# Side-chain variants of a minibinder against a cupin protein

The target is a cupin type-1 domain-containing protein from Burkholderiaceae.

Target sequence: MPRPFYLRRAPRGFGAEGDGHVRRGGATSARPPGVSYAPVPTPEAFMLPPKDWIPNNDRLPVLLYRAGLSPYEYDLAACFEATFARYGWPPRWRGCIYDFPHFHSTAHEALGIAQGVASVELGGPGARKVQLERGDVLVLPAGTGHRCLSASEDLVVVGAYPTGQQWGICREPLPEDAVQAMRSLAVPDSDPLGGAHGPLTRLWRAG

Starting binder sequence: MTKFRFRLSENEQGDPVVGAPEELDANGKKKLTKVLRTFGADITDADLDELDREGSVTLEAKDGRKVVVRKEDFELQ

This is the structural model for those sequences.
């Protein structure tokens, strides 16, 4: 079975970590290239009430990290993938945000803007619009309606989901049992940018 | 093509594998080209023809590493 791309090694960000580490030839503590260890910015956080057929999430806020990773990072897509994978949100694709209203009832989602810009509607038609640009991260709790309203020609987004959660696509109202299953979905104990001590772990537990 | 997500994986040799939808229209090929540039790889028209014909093509990134592009069943997010 092929291993995920985010396990590839890139020379950027891989230090000569042999200095001061295990000298007997054992595995070093060197980080895979591309993983960010920069301080995580405080995200904007907001709740989205149910709207029409879109449930949104009445317990967990949307988190928007402006410049979640530096927009000047040379290989930003690889950095998102390495960072998301490091923190328990294995990346699954590079591509776009679909232009029709949809949500995921069985997984939380992290979207890293690796290139370009996009205008995205959150929470259902007429609800909330956000402008996203290179470096931004949008974290959507399960149930959050979203669609791309417009995007630059060069948009590239990295999509990622918590370990053990399988995403599907919802374009119709959920039956009641699926709503209940969504509300029981595990809340990650790790922020996709900062791990166990990143803002998500407080904002999704305090709230 | 109205859907353009490219699945990430790795083959047994450790090369990155970029999964592309079974059918790519001109817009989908343009999006694939842009995504491959974020891997440091340029895909030519000849490479795209090979992908269509053989279901797979191997590219060389600027850093010398291989990037495999493979047709796969594309699943909506």
């Amino acid at each position: 079975m092929p291993r995920p791309f985010y396990l590839r090694r890139a020379p950027r960000g891989f230090g000569a970590e042999g200095d001061g580490h295990v000298r007997r030839g054992g595995a070093t503590s060197a980080r895979p290239p591309g993983v960010s260890y920069a301080p995580v910015p405080t995200p904007e956080a907001f709740m989205l009430p149910p709207k029409d057929w879109i449930p949104n999430n009445d317990r967990l806020p949307v988190l928007l990290y402006r410049a979640g990773l530096s927009p000047y990072e040379y290989d930003l897509a690889a950095c998102f993938e390495a960072t998301f994978a490091r923190y328990g949100w294995p990346p699954r694709w590079r591509g776009c945000i679909y232009d029709f209203p949809h949500f995921h009832s069985t997984a939380h989602e992290a979207l890293g803007i690796a290139q370009g810009v996009a205008s995205v509607e959150l929470g259902g038609p007429g609800a909330r619009k956000v402008q996203l640009e290179r470096g931004d991260v949008l974290v959507l709790p399960a149930g959050t309606g979203h669609r791309c309203l417009s995007a630059s020609e060069d948009l590239v987004v990295v999509g990622a989901y918590p370990t053990g959660q399988q995403w599907g696509i919802c374009r119709e109202p959920l039956p009641e049992d699926a709503v209940q299953a969504m509300r029981s979905l595990a809340v990650p104990d790790s922020d996709p940018l900062g791990g166990a001590h990143g803002p998500l772990t407080r904002l999704w537990r305090a709230g | 093509m109205t859907k353009f997500r490219f699945r990430l994986s790795e083959n047994e040799q450790g090369d990155p594998v970029v999964g592309a939808p079974e059918e790519l229209d001109a817009n989908g090929k343009k999006k694939l080209t842009k995504v491959l540039r974020t891997f440091g790889a340029d895909i030519t028209d000849a490479d795209l023809d090979e992908l269509d014909r053989e279901g797979s093509v191997t590219l060389e990134a600027k850093d010398g590493r291989k990037v495999v592009v493979r047709k796969e069943d594309f699943e909506l997010q």

All structures and binding outcomes described here come from computed models of the complex, and none is measured.

## 1. Phenylalanine 6 to serine

With phenylalanine 6 mutated to serine, predicted binding appears greatly diminished. In the binder's first strand, Phe6 makes a backbone-to-backbone hydrogen bond with target Arg94, whereas the variant cannot be placed reliably on the target. Serine offers the same backbone groups, so the ring may help to hold the strand in shape. The starting sequence remains the working design.

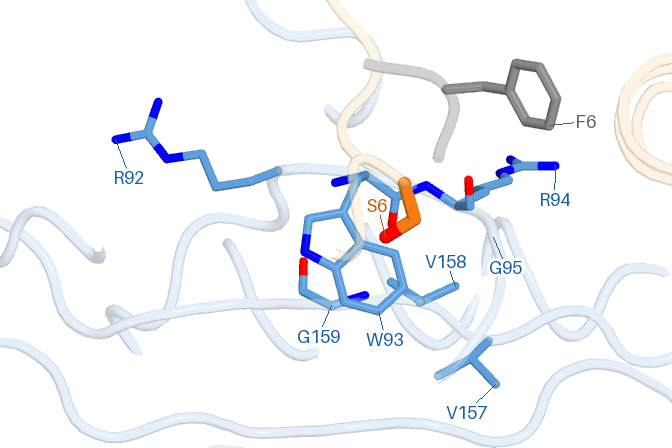
Phenylalanine 6 (gray) to serine (orange), with the variant laid onto the earlier pose and target residues, including Arg92, Trp93 and Arg94, in blue. These views use one predicted model apiece and draw its polar contacts as dashes; a bond that most other predictions lack is treated as absent in the text.

## 2. Lysine 34 to asparagine

According to the structural model, mutating lysine 34 to asparagine greatly increases binding. Lys34, in the binder's first helix, rests against target Glu153, while Asn34 hydrogen-bonds to that loop residue's backbone. A short amide that reaches the main chain seems to suit this site better than a long, flexible cation. The mutation is carried forward.

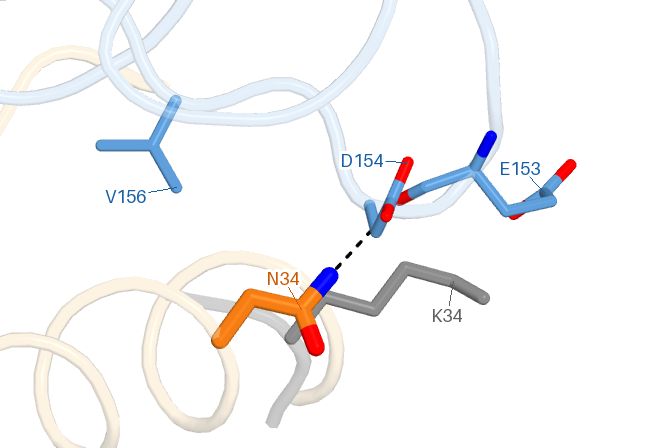
Lysine 34 to asparagine, with target Glu153, Asp154 and Val156.

## 3. Leucine 8 to glutamate

Compared with the working design, the variant carrying leucine 8 to glutamate shows essentially no change in predicted affinity. Leu8, in the binder's first strand, lies against target Glu81, Arg92, Trp93 and Arg94. Glutamate keeps the backbone hydrogen bond to Arg92 and trades the packing for a salt bridge with Arg94, but it also brings negative charge close to Glu81. These effects plausibly cancel, and leucine stays.

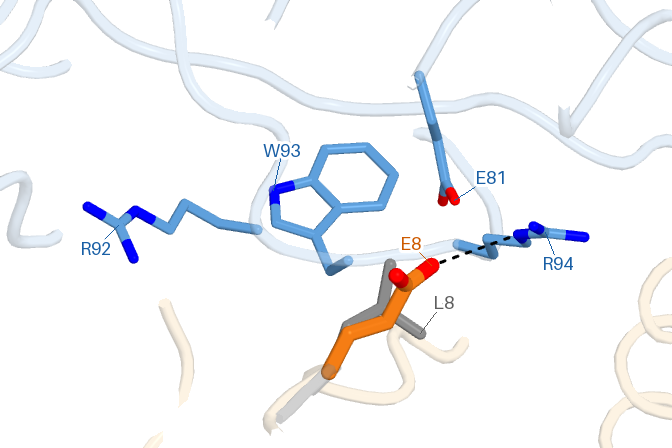
Leucine 8 to glutamate, with target Glu81, Arg92, Trp93 and Arg94.

## 4. Glycine 40 to methionine

With glycine 40 changed to methionine, modelled binding appears sharply diminished. Binder Gly40 lies in the loop after the first helix and has no consistent contact with the target, yet the variant has no dependable bound position. The contacts do not explain this, although the loop may need a backbone conformation that glycine adopts most easily. Glycine is retained.

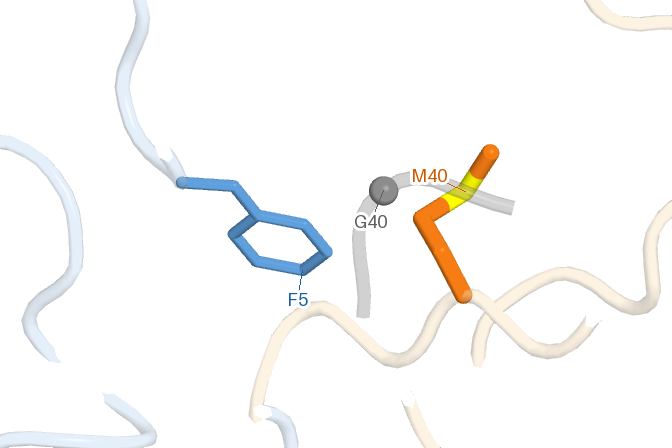
Glycine 40 to methionine, with the variant laid onto the earlier pose near target Phe5.

## 5. Phenylalanine 39 to tyrosine

The model predicts that mutating phenylalanine 39 to tyrosine decreases binding. Phe39, in the binder's first helix, touches target Phe5 and Arg94, and tyrosine keeps only the Arg94 contact. The added hydroxyl may be hard to accommodate, since burying a polar group without a partner is costly. The variant is set aside.

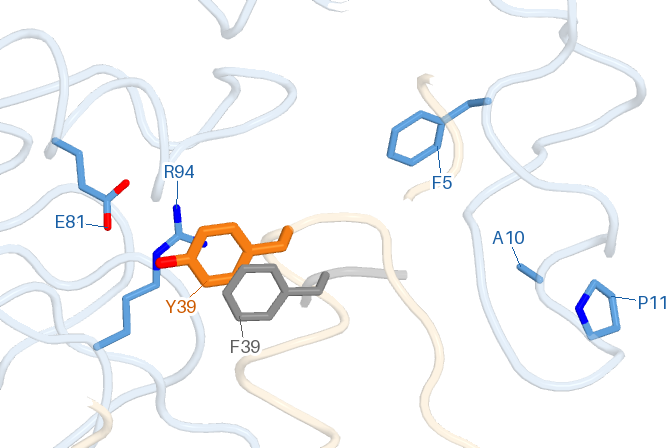
Phenylalanine 39 to tyrosine, with target Phe5, Glu81 and Arg94.

## 6. Phenylalanine 6 to glutamate

Relative to the working design, the binder carrying phenylalanine 6 to glutamate shows a large loss of predicted affinity. The backbone hydrogen bond to target Arg94 disappears, and Glu6 only grazes target Arg92 as the binder moves. Binder Phe4 and Arg5 lose their hydrogen bonds to target Cys96, and Arg5 also leaves target Trp93.

New contacts from binder Lys31 to target Cys96 and from binder Asn34 to target Asp154 do not compensate. As with serine, removing the ring seems to unsettle the first strand, so phenylalanine stays.

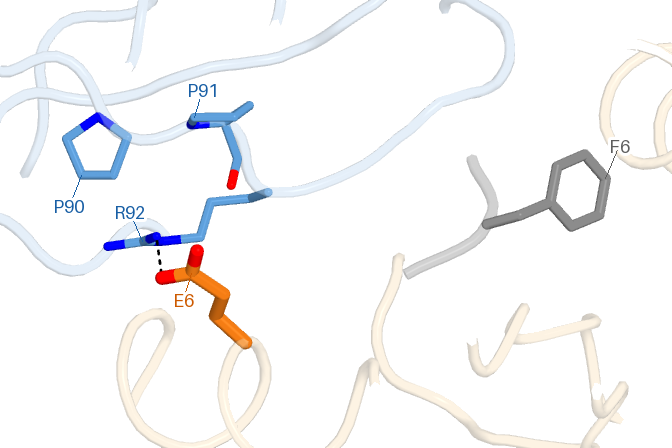
Phenylalanine 6 to glutamate, with the earlier binder laid onto the new pose beside target Pro90, Pro91 and Arg92.

## 7. Arginine 5 to glutamine

In the presence of the arginine 5 to glutamine mutation, predicted binding appears enhanced. Either side chain at this first-strand position lies against target Trp93 and Tyr98 and hydrogen-bonds to the backbone of target Cys96. Glutamine adds a hydrogen bond to Tyr98, a likely source of the gain. Elsewhere, binder Lys31 comes against Cys96, while binder Gln77 lets go of target Tyr98 and Trp167. Gln5 joins the working design.

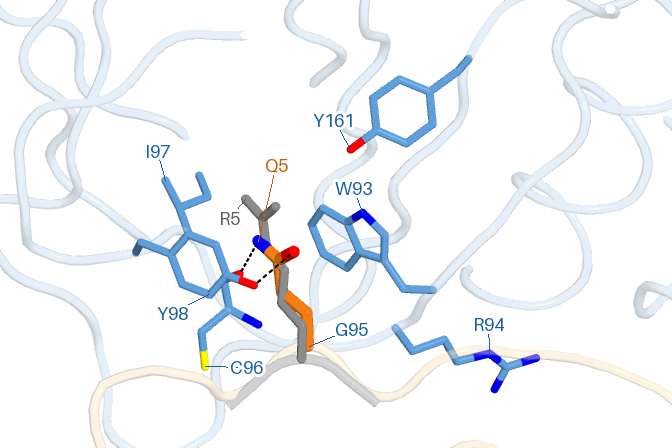
Arginine 5 to glutamine, with target Trp93, Cys96 and Tyr98.

## 8. Lysine 3 to phenylalanine

According to the model, mutating lysine 3 to phenylalanine leaves binding about the same. Lys3, in the binder's opening loop, only brushes target Tyr98. The ring lies against target Cys96, Tyr98 and Asp99, with the binder in a shifted position. Extra contact with this partly polar loop evidently brings no net benefit, and lysine is kept.

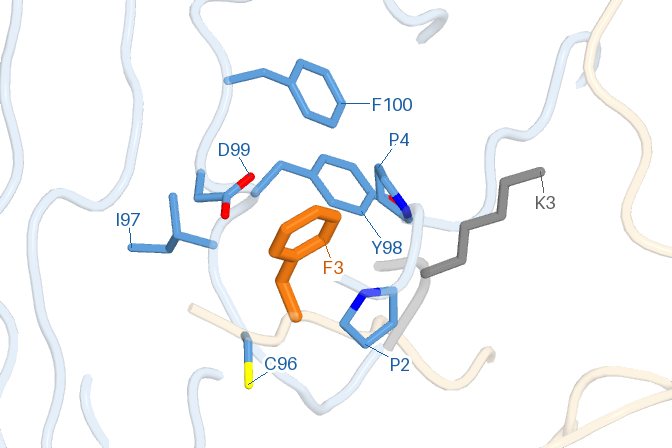
Lysine 3 to phenylalanine, with the earlier binder laid onto the new pose beside target Cys96, Tyr98 and Asp99.

## 9. Phenylalanine 39 to valine

In comparison to the working design, the variant with phenylalanine 39 to valine shows a large loss of computed affinity. Valine touches target Phe5 but gives up the ring's contact with target Arg94. The binder shifts, separating its Leu8 from target Arg92 and its Val35 from target Val156. Together with the tyrosine result, this suggests a site suited to a large, wholly nonpolar side chain. Phe39 remains.

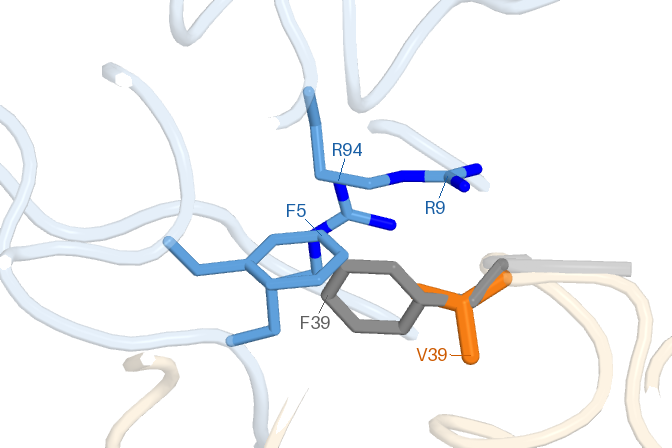
Phenylalanine 39 to valine, with target Phe5, Arg9 and Arg94.

## 10. Glycine 19 to histidine

With glycine 19 mutated to histidine, modelled binding appears enhanced. Neither residue, in the binder's second strand, makes lasting contact with the target, and binder Leu8 ceases to touch target Arg94, so the contacts do not account for the gain. One possibility is that replacing a flexible glycine steadies the binder's sheet. His19 is carried forward.

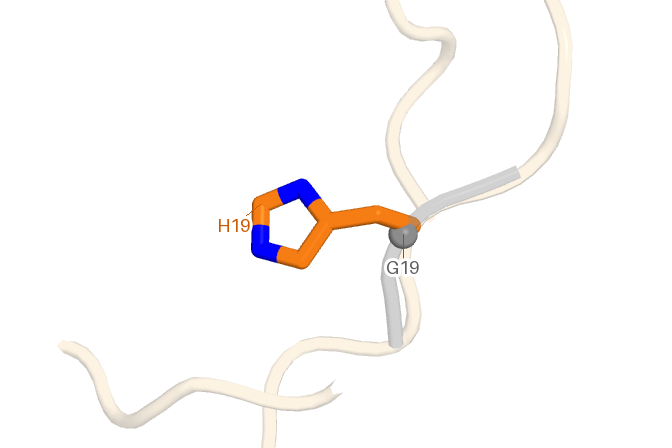
Glycine 19 to histidine, with no target residue close enough to be drawn.

## 11. Arginine 7 to leucine

In the structural model, mutating arginine 7 to leucine leaves binding essentially unaffected. Arg7, in the binder's first strand, leans on target Trp167. Leucine keeps that contact and also meets target Phe5 and Trp93 as the binder repositions. Although leucine is a reasonable partner for aromatic rings, the wider contact gives no clear advantage, and arginine stays.

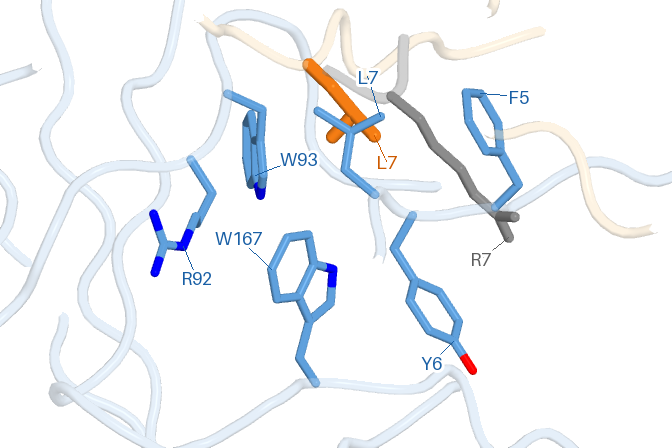
Arginine 7 to leucine, with target Phe5, Trp93 and Trp167.

## 12. Proline 16 to phenylalanine

Against the working design, the binder carrying proline 16 to phenylalanine shows a loss of predicted affinity. Pro16, in the binder's second strand, has no regular partner on the target, and phenylalanine only skims target Arg9. The binder moves, and its Leu8 regains contact with target Arg94. These changes offer no clear cause, though proline's rigidity may support the local fold. The mutation is dropped.

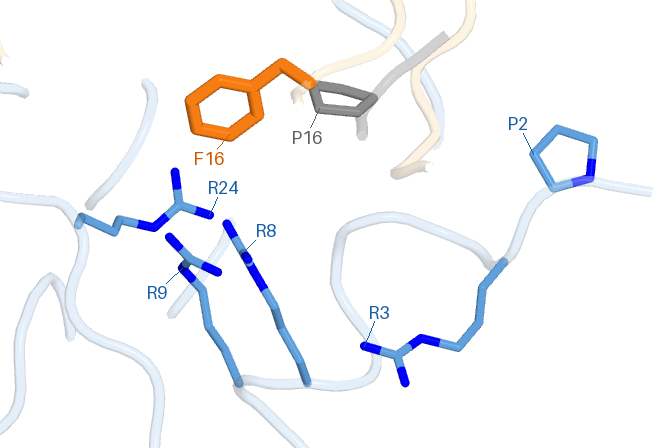
Proline 16 to phenylalanine, with target Arg3, Arg8 and Arg9.

## 13. Lysine 31 to glutamine

In the presence of the lysine 31 to glutamine mutation, computed binding appears enhanced. Lys31, in the binder's first helix, forms a salt bridge with target Glu153 and a hydrogen bond to its backbone. Glutamine gives these up and rests on target Cys96 in an altered pose. Exposed salt bridges often contribute little, and the neutral side chain may let the helix settle more favorably. Gln31 enters the working design.

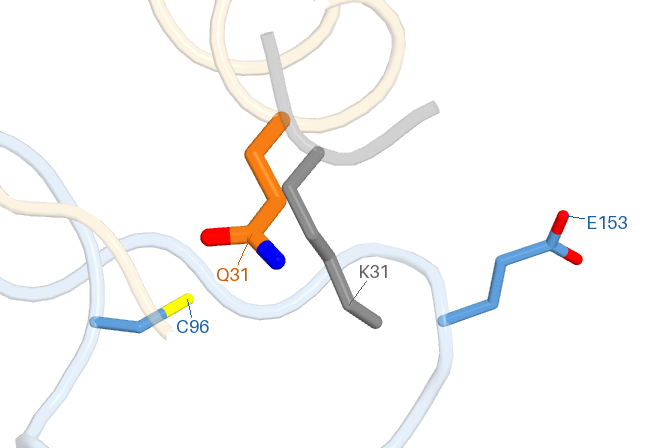
Lysine 31 to glutamine, with target Cys96 and Glu153.

## 14. Serine 9 to alanine

The model indicates that mutating serine 9 to alanine leaves binding much as it was. Ser9, in the binder's first strand, has no persistent target contact, whereas alanine meets target Pro2 and Pro4 as the binder shifts. Such small contacts near a possibly mobile chain end may be worth little. Serine is retained.

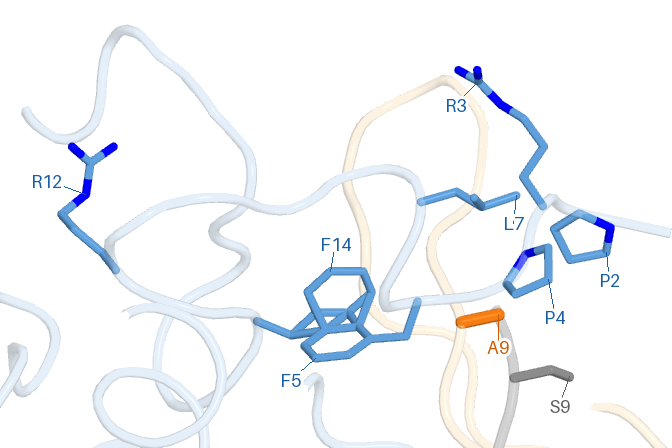
Serine 9 to alanine, with target Pro2, Pro4 and Phe5.

## 15. Glutamate 54 to tyrosine

Compared with the working design, the variant carrying glutamate 54 to tyrosine shows no appreciable change in predicted affinity. The pose changes, but neither side chain engages the target from this position in the binder's second helix, so the ring presumably has nothing to act on. Glutamate stays.

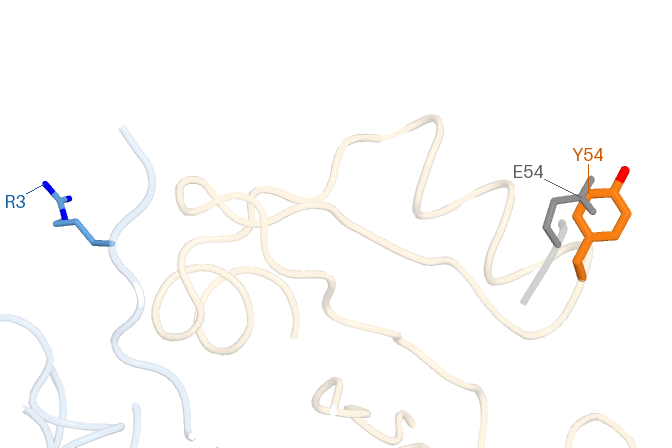
Glutamate 54 to tyrosine, with target Arg3.

## 16. Glycine 55 to leucine

With glycine 55 changed to leucine, modelled binding appears unaffected. This loop position follows the binder's second helix and forms no stable target contact with either residue, although the binder moves. It seems more tolerant of a side chain than binder position 40. The mutation is not adopted.

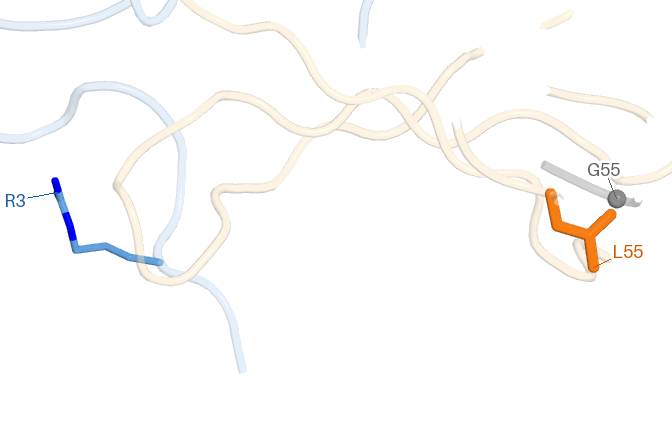
Glycine 55 to leucine, with target Arg3.

## 17. Glutamate 12 to phenylalanine

According to the model, mutating glutamate 12 to phenylalanine leaves binding about level. The binder sits differently, but neither the acid nor the ring finds a lasting target partner from this loop, which probably explains the indifference to such different chemistry. The working design is unchanged.

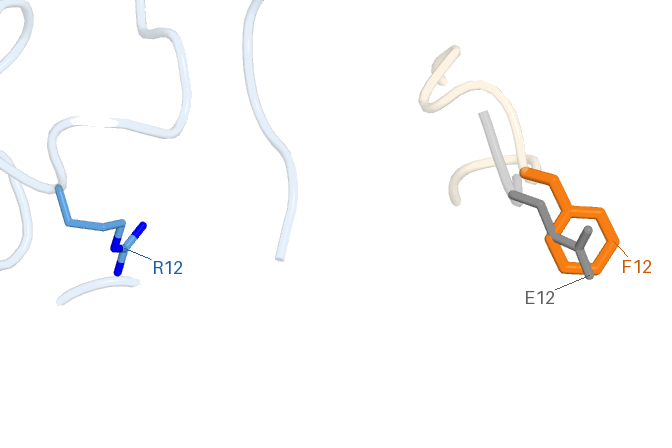
Glutamate 12 to phenylalanine, with target Arg12.

## 18. Phenylalanine 6 to serine

Relative to the present working design, the binder carrying phenylalanine 6 to serine shows a loss of predicted affinity. This time Ser6 keeps the backbone hydrogen bond with target Arg94. Binder Leu8 gains contact with target Glu81 and Pro91, while binder Lys3 parts from target Ile97 and binder Val35 from target Val156.

The penalty is milder than in the starting sequence, perhaps because the accumulated mutations together steady the complex. That it persists suggests a role for the ring beyond preserving the backbone bond. Phe6 is kept.

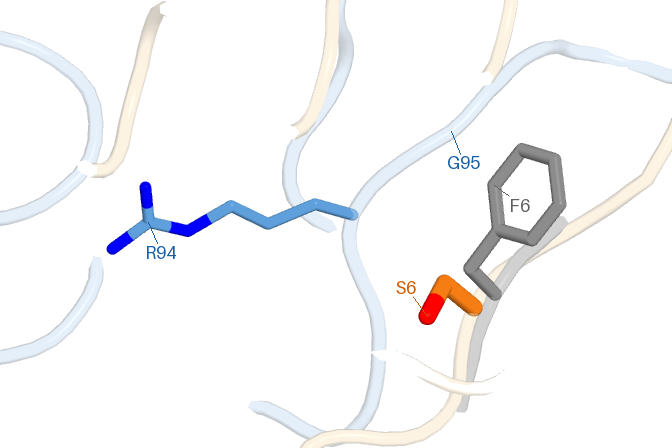
Phenylalanine 6 to serine, with target Arg94 and Gly95.

## The final design and what the target favors

The best design combines arginine 5 to glutamine, glycine 19 to histidine, lysine 31 to glutamine and lysine 34 to asparagine. It is predicted to bind far better than the start, and its interface is modelled with confidence.

Final binder sequence: MTKFQFRLSENEQGDPVVHAPEELDANGKKQLTNVLRTFGADITDADLDELDREGSVTLEAKDGRKVVVRKEDFELQ

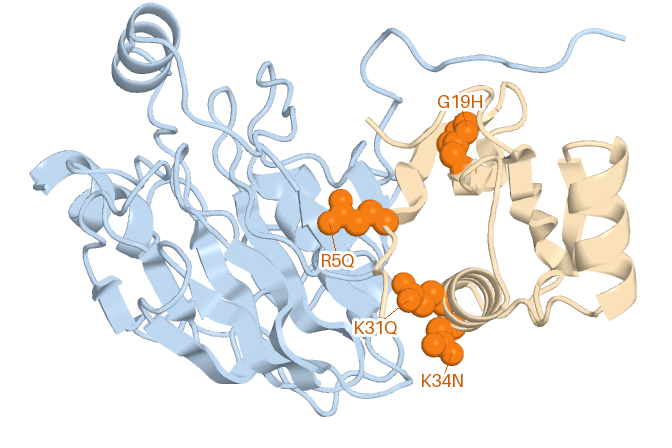
The final complex, with the target in pale blue, the binder in pale orange and the side chains that differ from the start as orange spheres.

The predictions favor a binder that pairs its backbone with the target's, through binder Phe4, Phe6 and Leu8 opposite target Cys96, Arg94 and Arg92. Along this stretch they prefer phenylalanine at position 6 and glutamine at position 5, where it lies against target Trp93 and Tyr98 and hydrogen-bonds to Cys96 and Tyr98. Binder positions 3, 7 and 8 accept both the charged and the nonpolar residues tried.

The binder's first helix supplies most of the remaining interface. Neutral amides are favored over lysine at position 31, against target Cys96, and at position 34, bonded to the backbone of target Glu153, while binder Lys30 pairs with that glutamate's charge. Binder Val35, Thr38 and Phe39 gather around target Arg94, with Val35 and Thr38 also covering target Val156. Of this group only position 39 is varied, and it favors a large nonpolar ring.

The predictions argue against serine or glutamate at binder position 6, tyrosine or valine at 39, and the bulky replacements tried for Pro16 and Gly40. Away from the interface they prefer histidine to glycine at position 19, while added hydrophobic bulk at positions 12, 54 and 55 brings no predicted gain.